# Replacements in an antibody Fv against L-fucose mutarotase

The target was L-fucose mutarotase from Bacteroidota: MQRFVLTLDLVDDPGLIERYLEAHRNIWPEIPAGIREVGITGMDIYRDGNRLVMIMQMPDSIDCDAAMERLATLPRQAEWEEFVGQFQQCDPGSTSAGKWRQMNRIFELPSPHNTSNNNNNDDHGK

The starting Fv, with each chain numbered sequentially: VH: QVQLVQSGAEVKKPGASVKVSCKAFGYTFTEYEIHWVRQAPGQGLEWVGWIYPRFGKTNYAQKFQGRVTMTRDTSISTAYMELSRLRSDDTAVYYCARSSSKNGSLDIWGQGTMVTVSS VL: DIQMTQSPSSVSASVGDRVTIACRASESAMGRLNWYQQRPGKAPQLLIYAKSKLQSGVPSRFSGSGSGTDFTLTINSLQPEDFATYYCQQSVSWEFTFGGGTKLEIK

This is the structural model for those sequences.
């Protein structure tokens, strides 16, 4: 399972922030449908003030950059990105792949799977 | 024609500051990030930081944190980079470049500004 | 920060040759990998964005490929004007980073 942690800042205006939140509460049905179609299995967005943090997950078998490129071509995805862009601190015409910045992981808790019961060919488990 | 035009070469002593300007032509200045990239003689490219002119938001490479300040004047479509407490290893050509809206690639570059720091 | 490792640091080749330059990122670049050409005394110019897409005006003998952390620039049928230094660069993180460069010299 691949996991990506991405950040994006909203325009720091309470009214625009609220409109952004409302747009996600009543999200256009084409948006999650396209996300699922390209193989994304998890997507959570968190907010602290004007900063968003997205946690995105997909199987290791999925090529992330190919999936994001394909997503941009699916129904209403480009329209959605243009619509939400008014709330975000980003270049006009940016795609989802161009807006969100990946955070560097500074620590990963070591797995106990390399203990005495570990006689396997570990690949990336869920 | 889309272009970025930078201020002229500077010669400075160690400990001084330098401020380089970058004027944008042919596009909406407030809608694209401006990045600064430097190149010491015979060396590779080194990213210094960016400013987003619309909001004035900046982000600097950790190496330059505390010594660099990026600003802009949207009324004249001009970005600025100021580097303080200069040392001889700050001798480099300093480029400004526009970030592409497609994925953050640097699609338009200024001509470069040579900054020489001599003891 | 994402470290970018380019190899080789230099290569000698002849006009008409096929040249391949590698770039490795220390973490996934999510396809946000760009290539630049810099001729002596000139500013860099964008060649390839989003790992494989040609910038407008770039000859089709240039191509980019790769995924995840491993990327390649290929020049098919090298021309005299292609002798330059090439840089990869990631635009996925908050701090952009460049590879160390690959100098392409005439043999």
């Amino acid at each position: 399972m691949q996991r990506f942690v991405l950040t994006l800042d909203l325009v720091d205006d309470p009214g625009l922030i609220e409109r952004y939140l409302e747009a996600h509460r009543n999200i256009w049905p084409e948006i999650p449908a396209g996300i699922r179609e390209v193989g994304i299995t998890g997507m959570d967005i968190y907010r602290d003030g004007n900063r968003l943090v997205m946690i995105m997950q997909m199987p290791d078998s999925i090529d992330c950059d190919a999936a994001m490129e394909r997503l941009a071509t699916l129904p209403r995805q480009a329209e959605w990105e243009e619509f939400v862009g008014q709330f975000q601190q980003c270049d006009p015409g940016s795609t989802s792949a161009g807006k969100w910045r990946q955070m560097n992981r500074i620590f990963e808790l070591p797995s106990p799977h390399n203990t005495s019961n570990n006689n396997n060919n570990d690949d990336h488990g869920k | 024609q889309v272009q970025l035009v930078q201020s002229g070469a500077e010669v400075k002593k160690p400990g001084a500051s330098v401020k380089v300007s970058c004027k944008a032509f042919g596009y909406t200045f407030t809608e694209y990030e401006i990045h600064w990239v430097r190149q010491a003689p015979g060396q590779g490219l080194e990213w210094v930081g960016w400013i987003y002119p619309r909001f004035g938001k900046t982000n600097y490479a950790q190496k330059f944190q505390g010594r660099v300040t990026m600003t802009r004047d949207t009324s004249i479509s001009t970005a600025y980079m100021e580097l303080s407490r200069l040392r001889s290893d700050d001798t480099a050509v300093y480029y400004c470049a526009r970030s592409s809206s497609k994925n953050g690639s640097l699609d338009i570059w200024g001509q470069g500004t040579m900054v020489t720091v001599s003891s | 920060d994402i470290q970018m490792t380019q190899s080789p640091s230099s290569v000698s080749a002849s006009v008409g040759d096929r040249v391949t330059i590698a770039c490795r990122a220390s973490e996934s670049a999510m396809g946000r990998l760009n290539w630049y050409q810099q001729r002596p005394g000139k500013a860099p110019q964008l060649l390839i964005y989003a790992k494989s897409k040609l910038q407008s005006g770039v000859p089709s003998r240039f191509s980019g490929s790769g995924s995840g952390t491993d990327f390649t620039l290929t020049i098919n049928s090298l021309q005299p004007e292609d002798f330059a230094t090439y840089y990869c660069q990631q635009s996925v993180s908050w701090e952009f980073t460049f590879g160390g460069g690959t100098k392409l010299e005439i043999k």

All structures and effects described here were predicted computationally, and none was checked by experiment.

## Candidate 1: VH tyrosine 32 to histidine

The predicted effect of histidine at this CDR-H1 position was positive. Both rings only grazed target Asp91, although VH Tyr52 gained a hydrogen bond to that residue's backbone, so any benefit may have been indirect. This candidate became the template, the best design so far and the basis for subsequent replacements and comparisons.

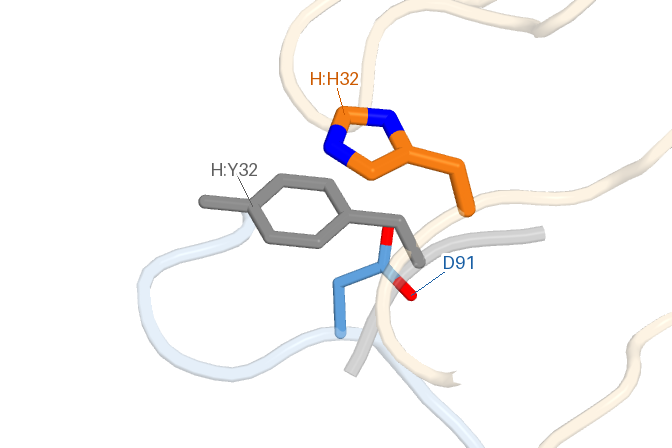
VH tyrosine 32 to histidine beside target Asp91, with the old side chain gray, the new one orange and the target blue. In every panel, a dashed line is a polar contact in that particular model; the discussion ignores those that don't recur across predictions.

## Candidate 2: VL lysine 51 to alanine, lysine 53 to arginine and valine 92 to glycine

These replacements had a negative predicted effect and were dropped. In the template, the two CDR-L2 lysines formed salt bridges with target Asp65 and Glu69, while Val92 in CDR-L3 shared a backbone hydrogen bond with target Gln102. The candidate could not be placed reliably, leaving lost charge and a more flexible loop as possible causes.

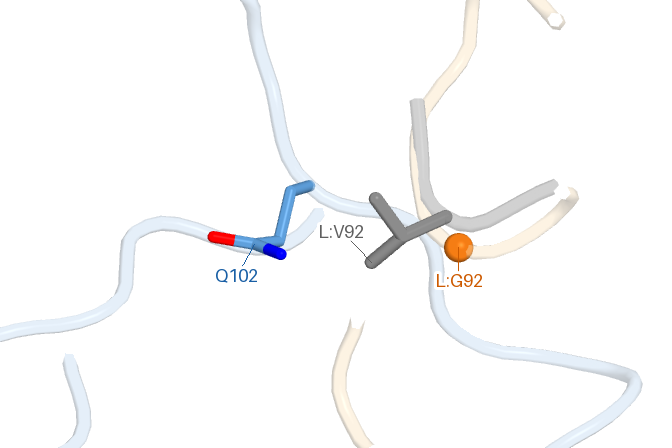
VL valine 92 to glycine near target Gln102.

## Candidate 3: VH tyrosine 52 to asparagine; VL alanine 29 to leucine

The pair's predicted effect was positive, and both entered the template. In CDR-H2, Asn52 kept a hydrogen bond to target Asp91 but lost tyrosine's packing and bonds to the backbone of Cys90 and Asp91. Neither residue at CDR-L1 position 29 made steady contact. The contacts did not explain the improvement.

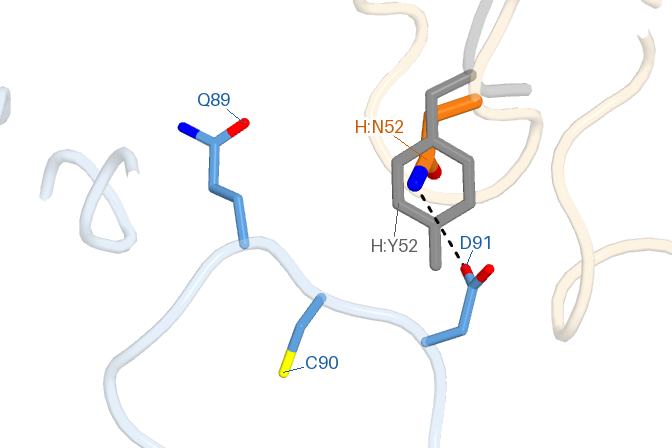
VH tyrosine 52 to asparagine beside target Gln89, Cys90 and Asp91.

## Candidate 4: VL valine 92 to threonine

Threonine was neutral in predicted effect, so the template kept valine. Similar in shape but carrying a hydroxyl, it preserved the backbone bond to target Gln102 and added packing and another hydrogen bond there. A new hydrogen bond may only repay the cost of displacing water.

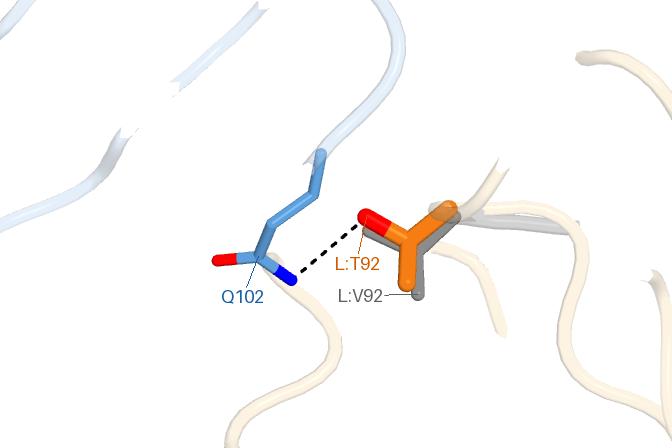
VL valine 92 to threonine beside target Gln102.

## Candidate 5: VH serine 101 to lysine; VL lysine 51 to histidine

Here the predicted effect was negative, and the template stood. Ser101 in CDR-H3 had nestled against target Asp91 and Ser94, whereas the longer lysine merely skimmed that loop. VL His51, probably uncharged, lost the salt bridges to target Asp63 and Asp65. Either loss could have been responsible.

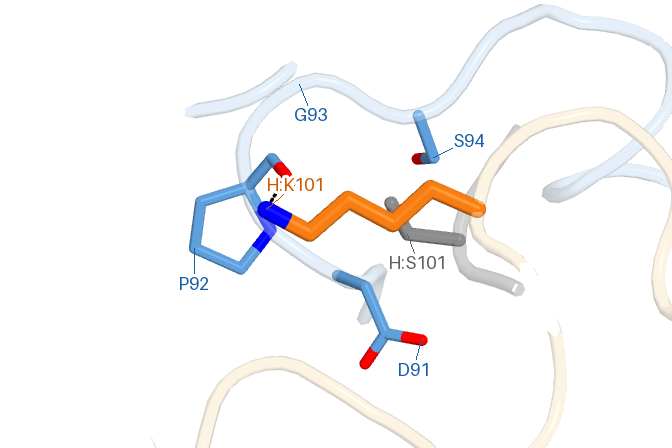
VH serine 101 to lysine near target Asp91, Pro92, Gly93 and Ser94.

## Candidate 6: VH glutamate 33 to arginine and asparagine 52 to tyrosine; VL valine 92 to threonine

A positive predicted effect made this the new template. Arg33 in CDR-H1 gave up glutamate's salt bridge to target Arg101, but also removed a negative charge near target Asp91. VH Tyr52 again lay along target Gln89 to Asp91 and bonded to the backbone, while VL Thr92 added its hydrogen bond to target Gln102. Threonine alone had been neutral, and no single replacement could be credited.

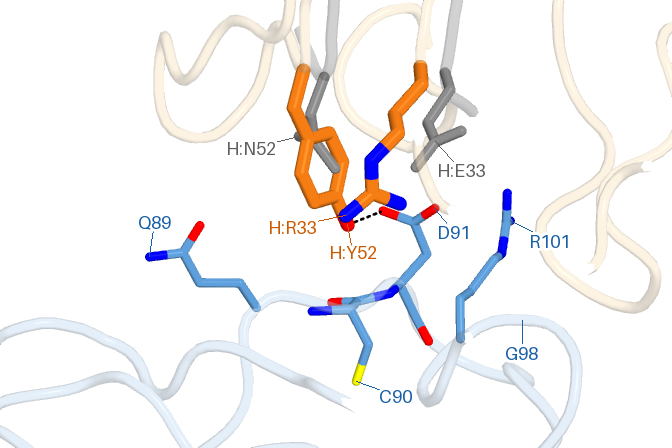
VH asparagine 52 to tyrosine and glutamate 33 to arginine, with target Gln89, Cys90, Asp91 and Arg101.

## Candidate 7: VH glutamate 31 to lysine; VL leucine 29 to threonine

The predicted effect was strongly negative, and neither was kept. Lys31 in CDR-H1 still rested on target Pro92 but lost glutamate's contact with Asp91. VL Thr29 lost a marginal contact with target Gln102, and the extra bond from VL Thr92 disappeared, as did one from VH Arg54 to target Cys90. The charge reversal or a shift in CDR-L1 may have disturbed neighboring contacts.

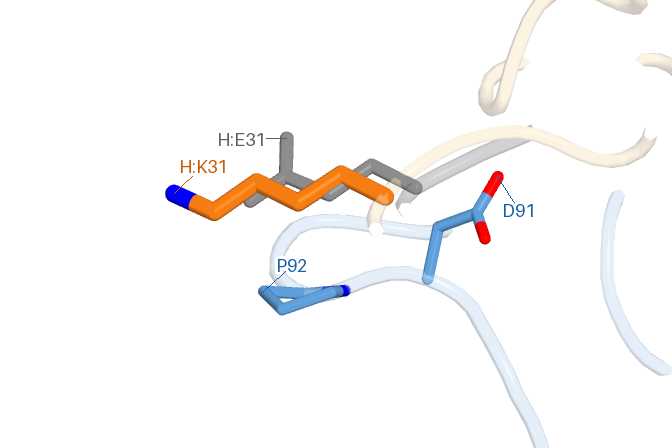
VH glutamate 31 to lysine beside target Asp91 and Pro92.

## Candidate 8: VH phenylalanine 55 to tyrosine; VL glycine 31 to alanine and tryptophan 94 to tyrosine

This combination was set aside after a strongly negative predicted effect. In the template, Phe55 in CDR-H2 lay against target Val11 and Gln89, and Gly31 in CDR-L1 brushed target Asp65. Trp94 in CDR-L3 hydrogen-bonded to target Thr7 and leaned on Lys99 and Arg101. Tyrosine may have been a poor substitute for that broad ring, but without a dependable model of the complex the cause remained open.

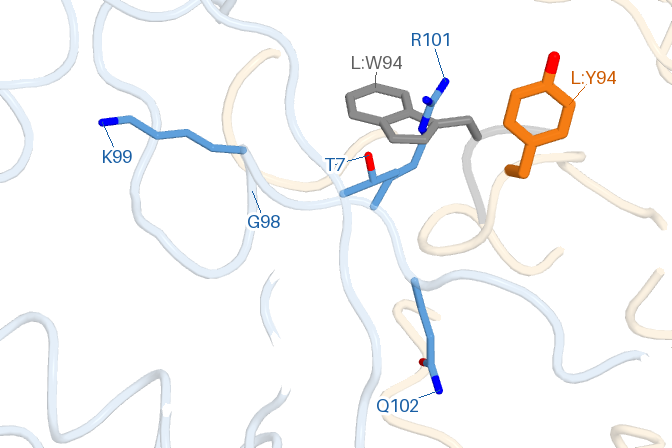
VL tryptophan 94 to tyrosine near target Thr7, Lys99 and Arg101.

## Candidate 9: VH tyrosine 52 to phenylalanine

Removing this hydroxyl had a neutral predicted effect, and tyrosine stayed. Phenylalanine kept the packing along target Gln89, Cys90 and Asp91 but made none of the hydrogen bonds. Those bonds apparently contributed little, or were offset by new ones from VH Ser101 to target Ser94 and VL Arg32 to target Ala97.

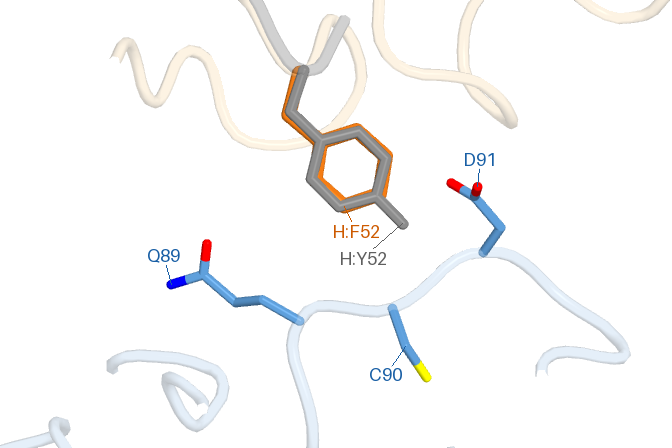
VH tyrosine 52 to phenylalanine beside target Gln89, Cys90 and Asp91.

## Candidate 10: VL lysine 51 to arginine and tryptophan 94 to isoleucine

Together these gave a negative predicted effect and were discarded. VL Arg51 bridged both target Asp65 and Glu69, but VL Lys53 lost its own bridge to Glu69. VL Ile94 touched target Thr7 without tryptophan's hydrogen bonds or its packing against Lys99 and Arg101. A redistributed salt bridge probably could not compensate for the missing ring.

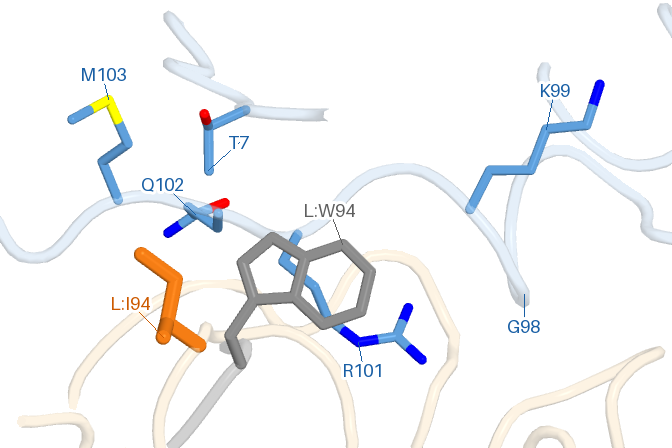
VL tryptophan 94 to isoleucine near target Thr7, Lys99 and Arg101.

## Candidate 11: VH glutamate 31 to aspartate and glycine 104 to asparagine

For this pair the predicted effect was positive, and both joined the template. The shorter VH Asp31 kept its charge and its contact with target Pro92, though not Asp91. In CDR-H3, glycine had scarcely reached target Arg101; Asn104 packed against it and hydrogen-bonded to both it and the Gly98 backbone. The added amide was a plausible source of the gain, but was not tested alone.

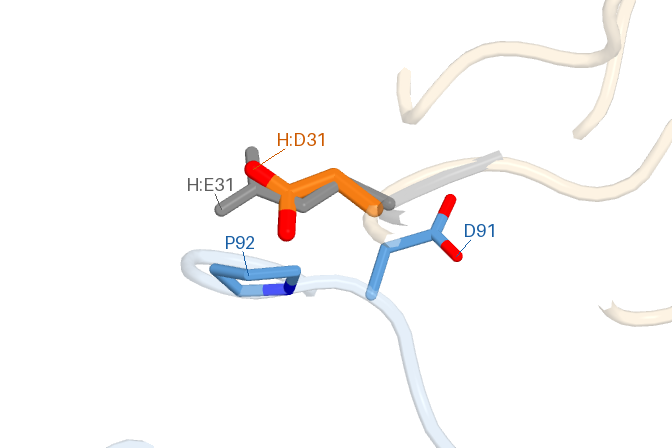
VH glutamate 31 to aspartate beside target Asp91 and Pro92.

## Candidate 12: VH arginine 54 to isoleucine and asparagine 104 to arginine; VL glutamate 27 to aspartate

A strongly negative predicted effect left the template unchanged. Arg54 in CDR-H2 had only brushed target Pro92, and Glu27 in CDR-L1 lay lightly against target Gln102 and Arg105. No trustworthy arrangement emerged for the candidate, but exchanging the well-connected VH Asn104 for a bulky cation beside target Arg101 could have caused crowding and repulsion.

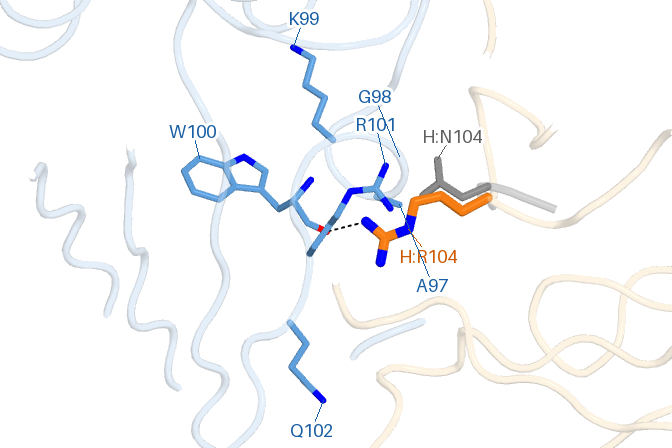
VH asparagine 104 to arginine near target Gly98, Trp100 and Arg101.

## Candidate 13: VL serine 28 to tyrosine and leucine 29 to valine

The predicted effect of these CDR-L1 replacements was negative, so neither was adopted. VL Tyr28 retained the backbone bond to target Gln102 and added packing against Phe4 and Cys64, while VL position 29 remained peripheral. Elsewhere, VH Asn104 stopped packing against target Arg101. The local contacts offered no clear reason for the decline.

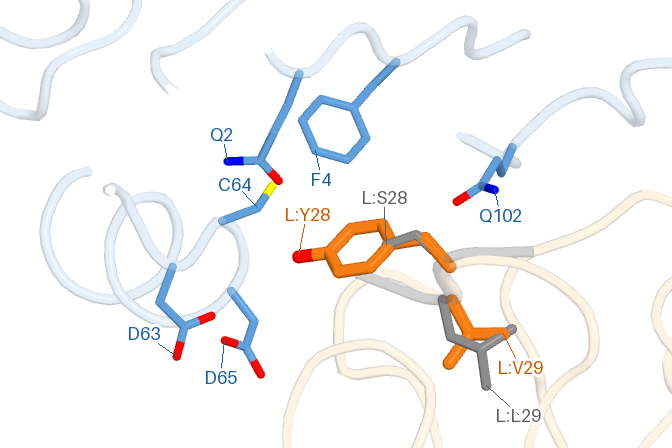
VL serine 28 to tyrosine and leucine 29 to valine, with target Phe4, Cys64 and Gln102.

## Candidate 14: VH phenylalanine 55 to leucine; VL lysine 51 to tyrosine

The two had a strongly negative predicted effect and were dropped. VH Leu55 reached target Gln89 but no longer Val11, and nearby VH Tyr52 lost its packing against Gln89 and Cys90. Uncharged VL Tyr51 forfeited the salt bridges to target Asp63 and Asp65. Weakening two separate patches may explain the size of the effect.

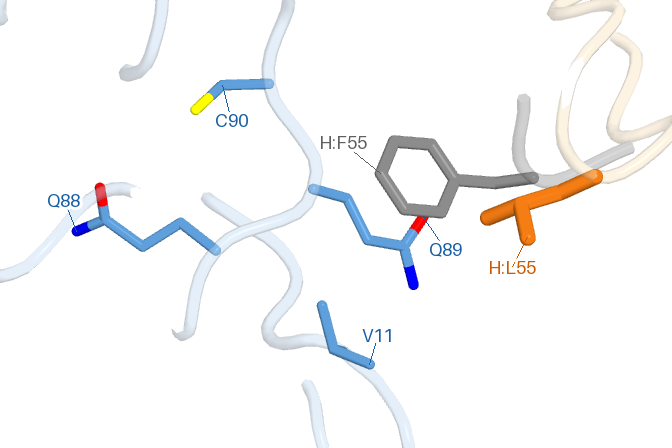
VH phenylalanine 55 to leucine near target Val11, Gln89 and Cys90.

## Candidate 15: VH phenylalanine 55 to asparagine; VL methionine 30 to glycine

The predicted effect was again strongly negative, and the template stood. Met30 in CDR-L1 had lain against target Phe4, Leu6, Cys64 and Gln102, a largely nonpolar patch that glycine has no side chain to cover. Asparagine removed the ring facing target Val11. The modelled placement was uncertain, so lost hydrophobic packing was only an inferred cause.

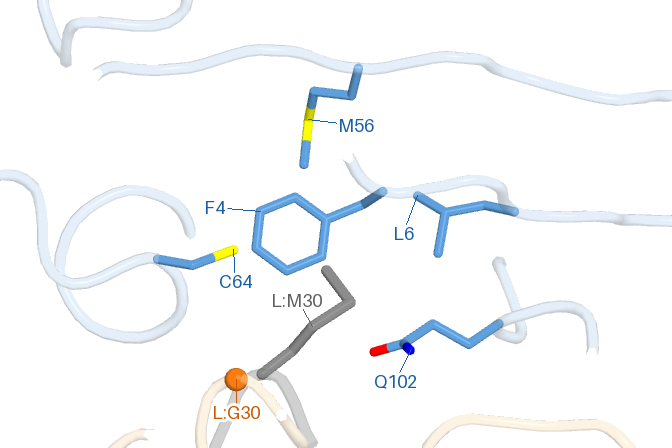
VL methionine 30 to glycine, overlaid on the template's pose, with target Phe4, Leu6, Met56, Cys64 and Gln102.

## Candidate 16: VH histidine 32 to tyrosine

Restoring tyrosine had a negligible predicted effect, and histidine remained. The larger ring packed against target Asp91, which histidine only grazed. Histidine's advantage in candidate 1 therefore seemed to depend on the surrounding residues, which had since changed.

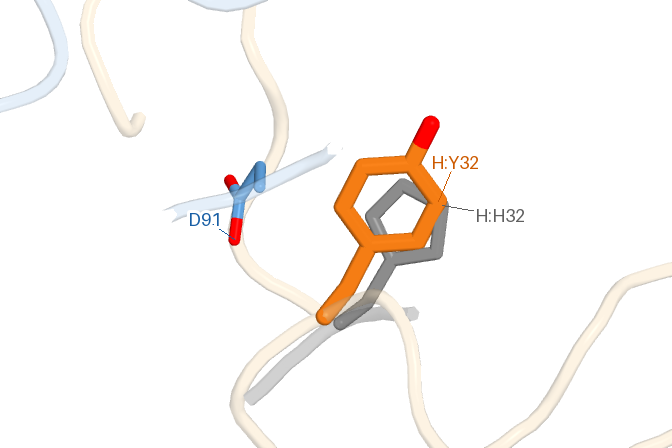
VH histidine 32 to tyrosine beside target Asp91.

## The retained replacements

Candidate 11 was the best overall, with a strongly positive predicted effect relative to the start. It differed by VH Asp31, His32, Arg33 and Asn104, and VL Leu29 and Thr92, and its interface was modelled with confidence.

Its sequence was: VH: QVQLVQSGAEVKKPGASVKVSCKAFGYTFTDHRIHWVRQAPGQGLEWVGWIYPRFGKTNYAQKFQGRVTMTRDTSISTAYMELSRLRSDDTAVYYCARSSSKNNSLDIWGQGTMVTVSS VL: DIQMTQSPSSVSASVGDRVTIACRASESLMGRLNWYQQRPGKAPQLLIYAKSKLQSGVPSRFSGSGSGTDFTLTINSLQPEDFATYYCQQSTSWEFTFGGGTKLEIK

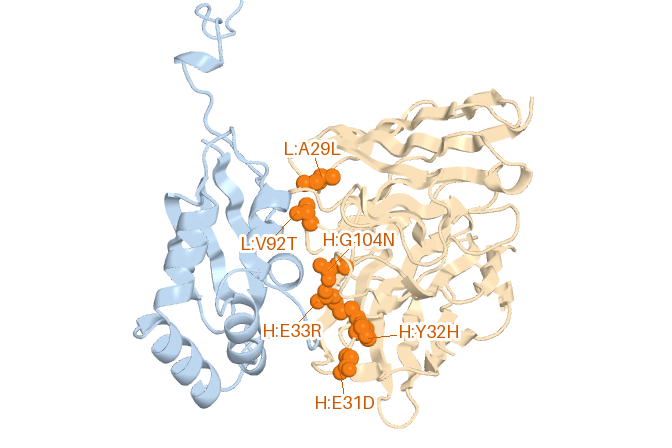
The final complex, with the target pale blue, the binder pale orange and side chains that differ from the start as orange spheres.

The predictions favored large, hydrophobic side chains at three places: VH Phe55 against target Val11 and Gln89, VL Met30 against target Phe4, Leu6 and Cys64, and VL Trp94 against target Thr7 and Arg101. They also favored positive charges at VL 51 and 53, facing target Asp63, Asp65 and Glu69. Every candidate that altered these residues fared worse, although each carried several replacements.

Around them, the favored design had an acidic residue at VH 31 beside target Pro92, a compact amide at VH 104 for target Gly98 and Arg101, and backbone bonds from VL 28 and 92 to target Gln102. Tyrosine and phenylalanine served about equally at VH 52, as did valine and threonine at VL 92.

The predictions argued against combinations that shrank the hydrophobic anchors, removed the charge at VL 51, or put long cationic side chains at VH 31, 101 or 104. Extra contacts alone did not ensure better predicted binding.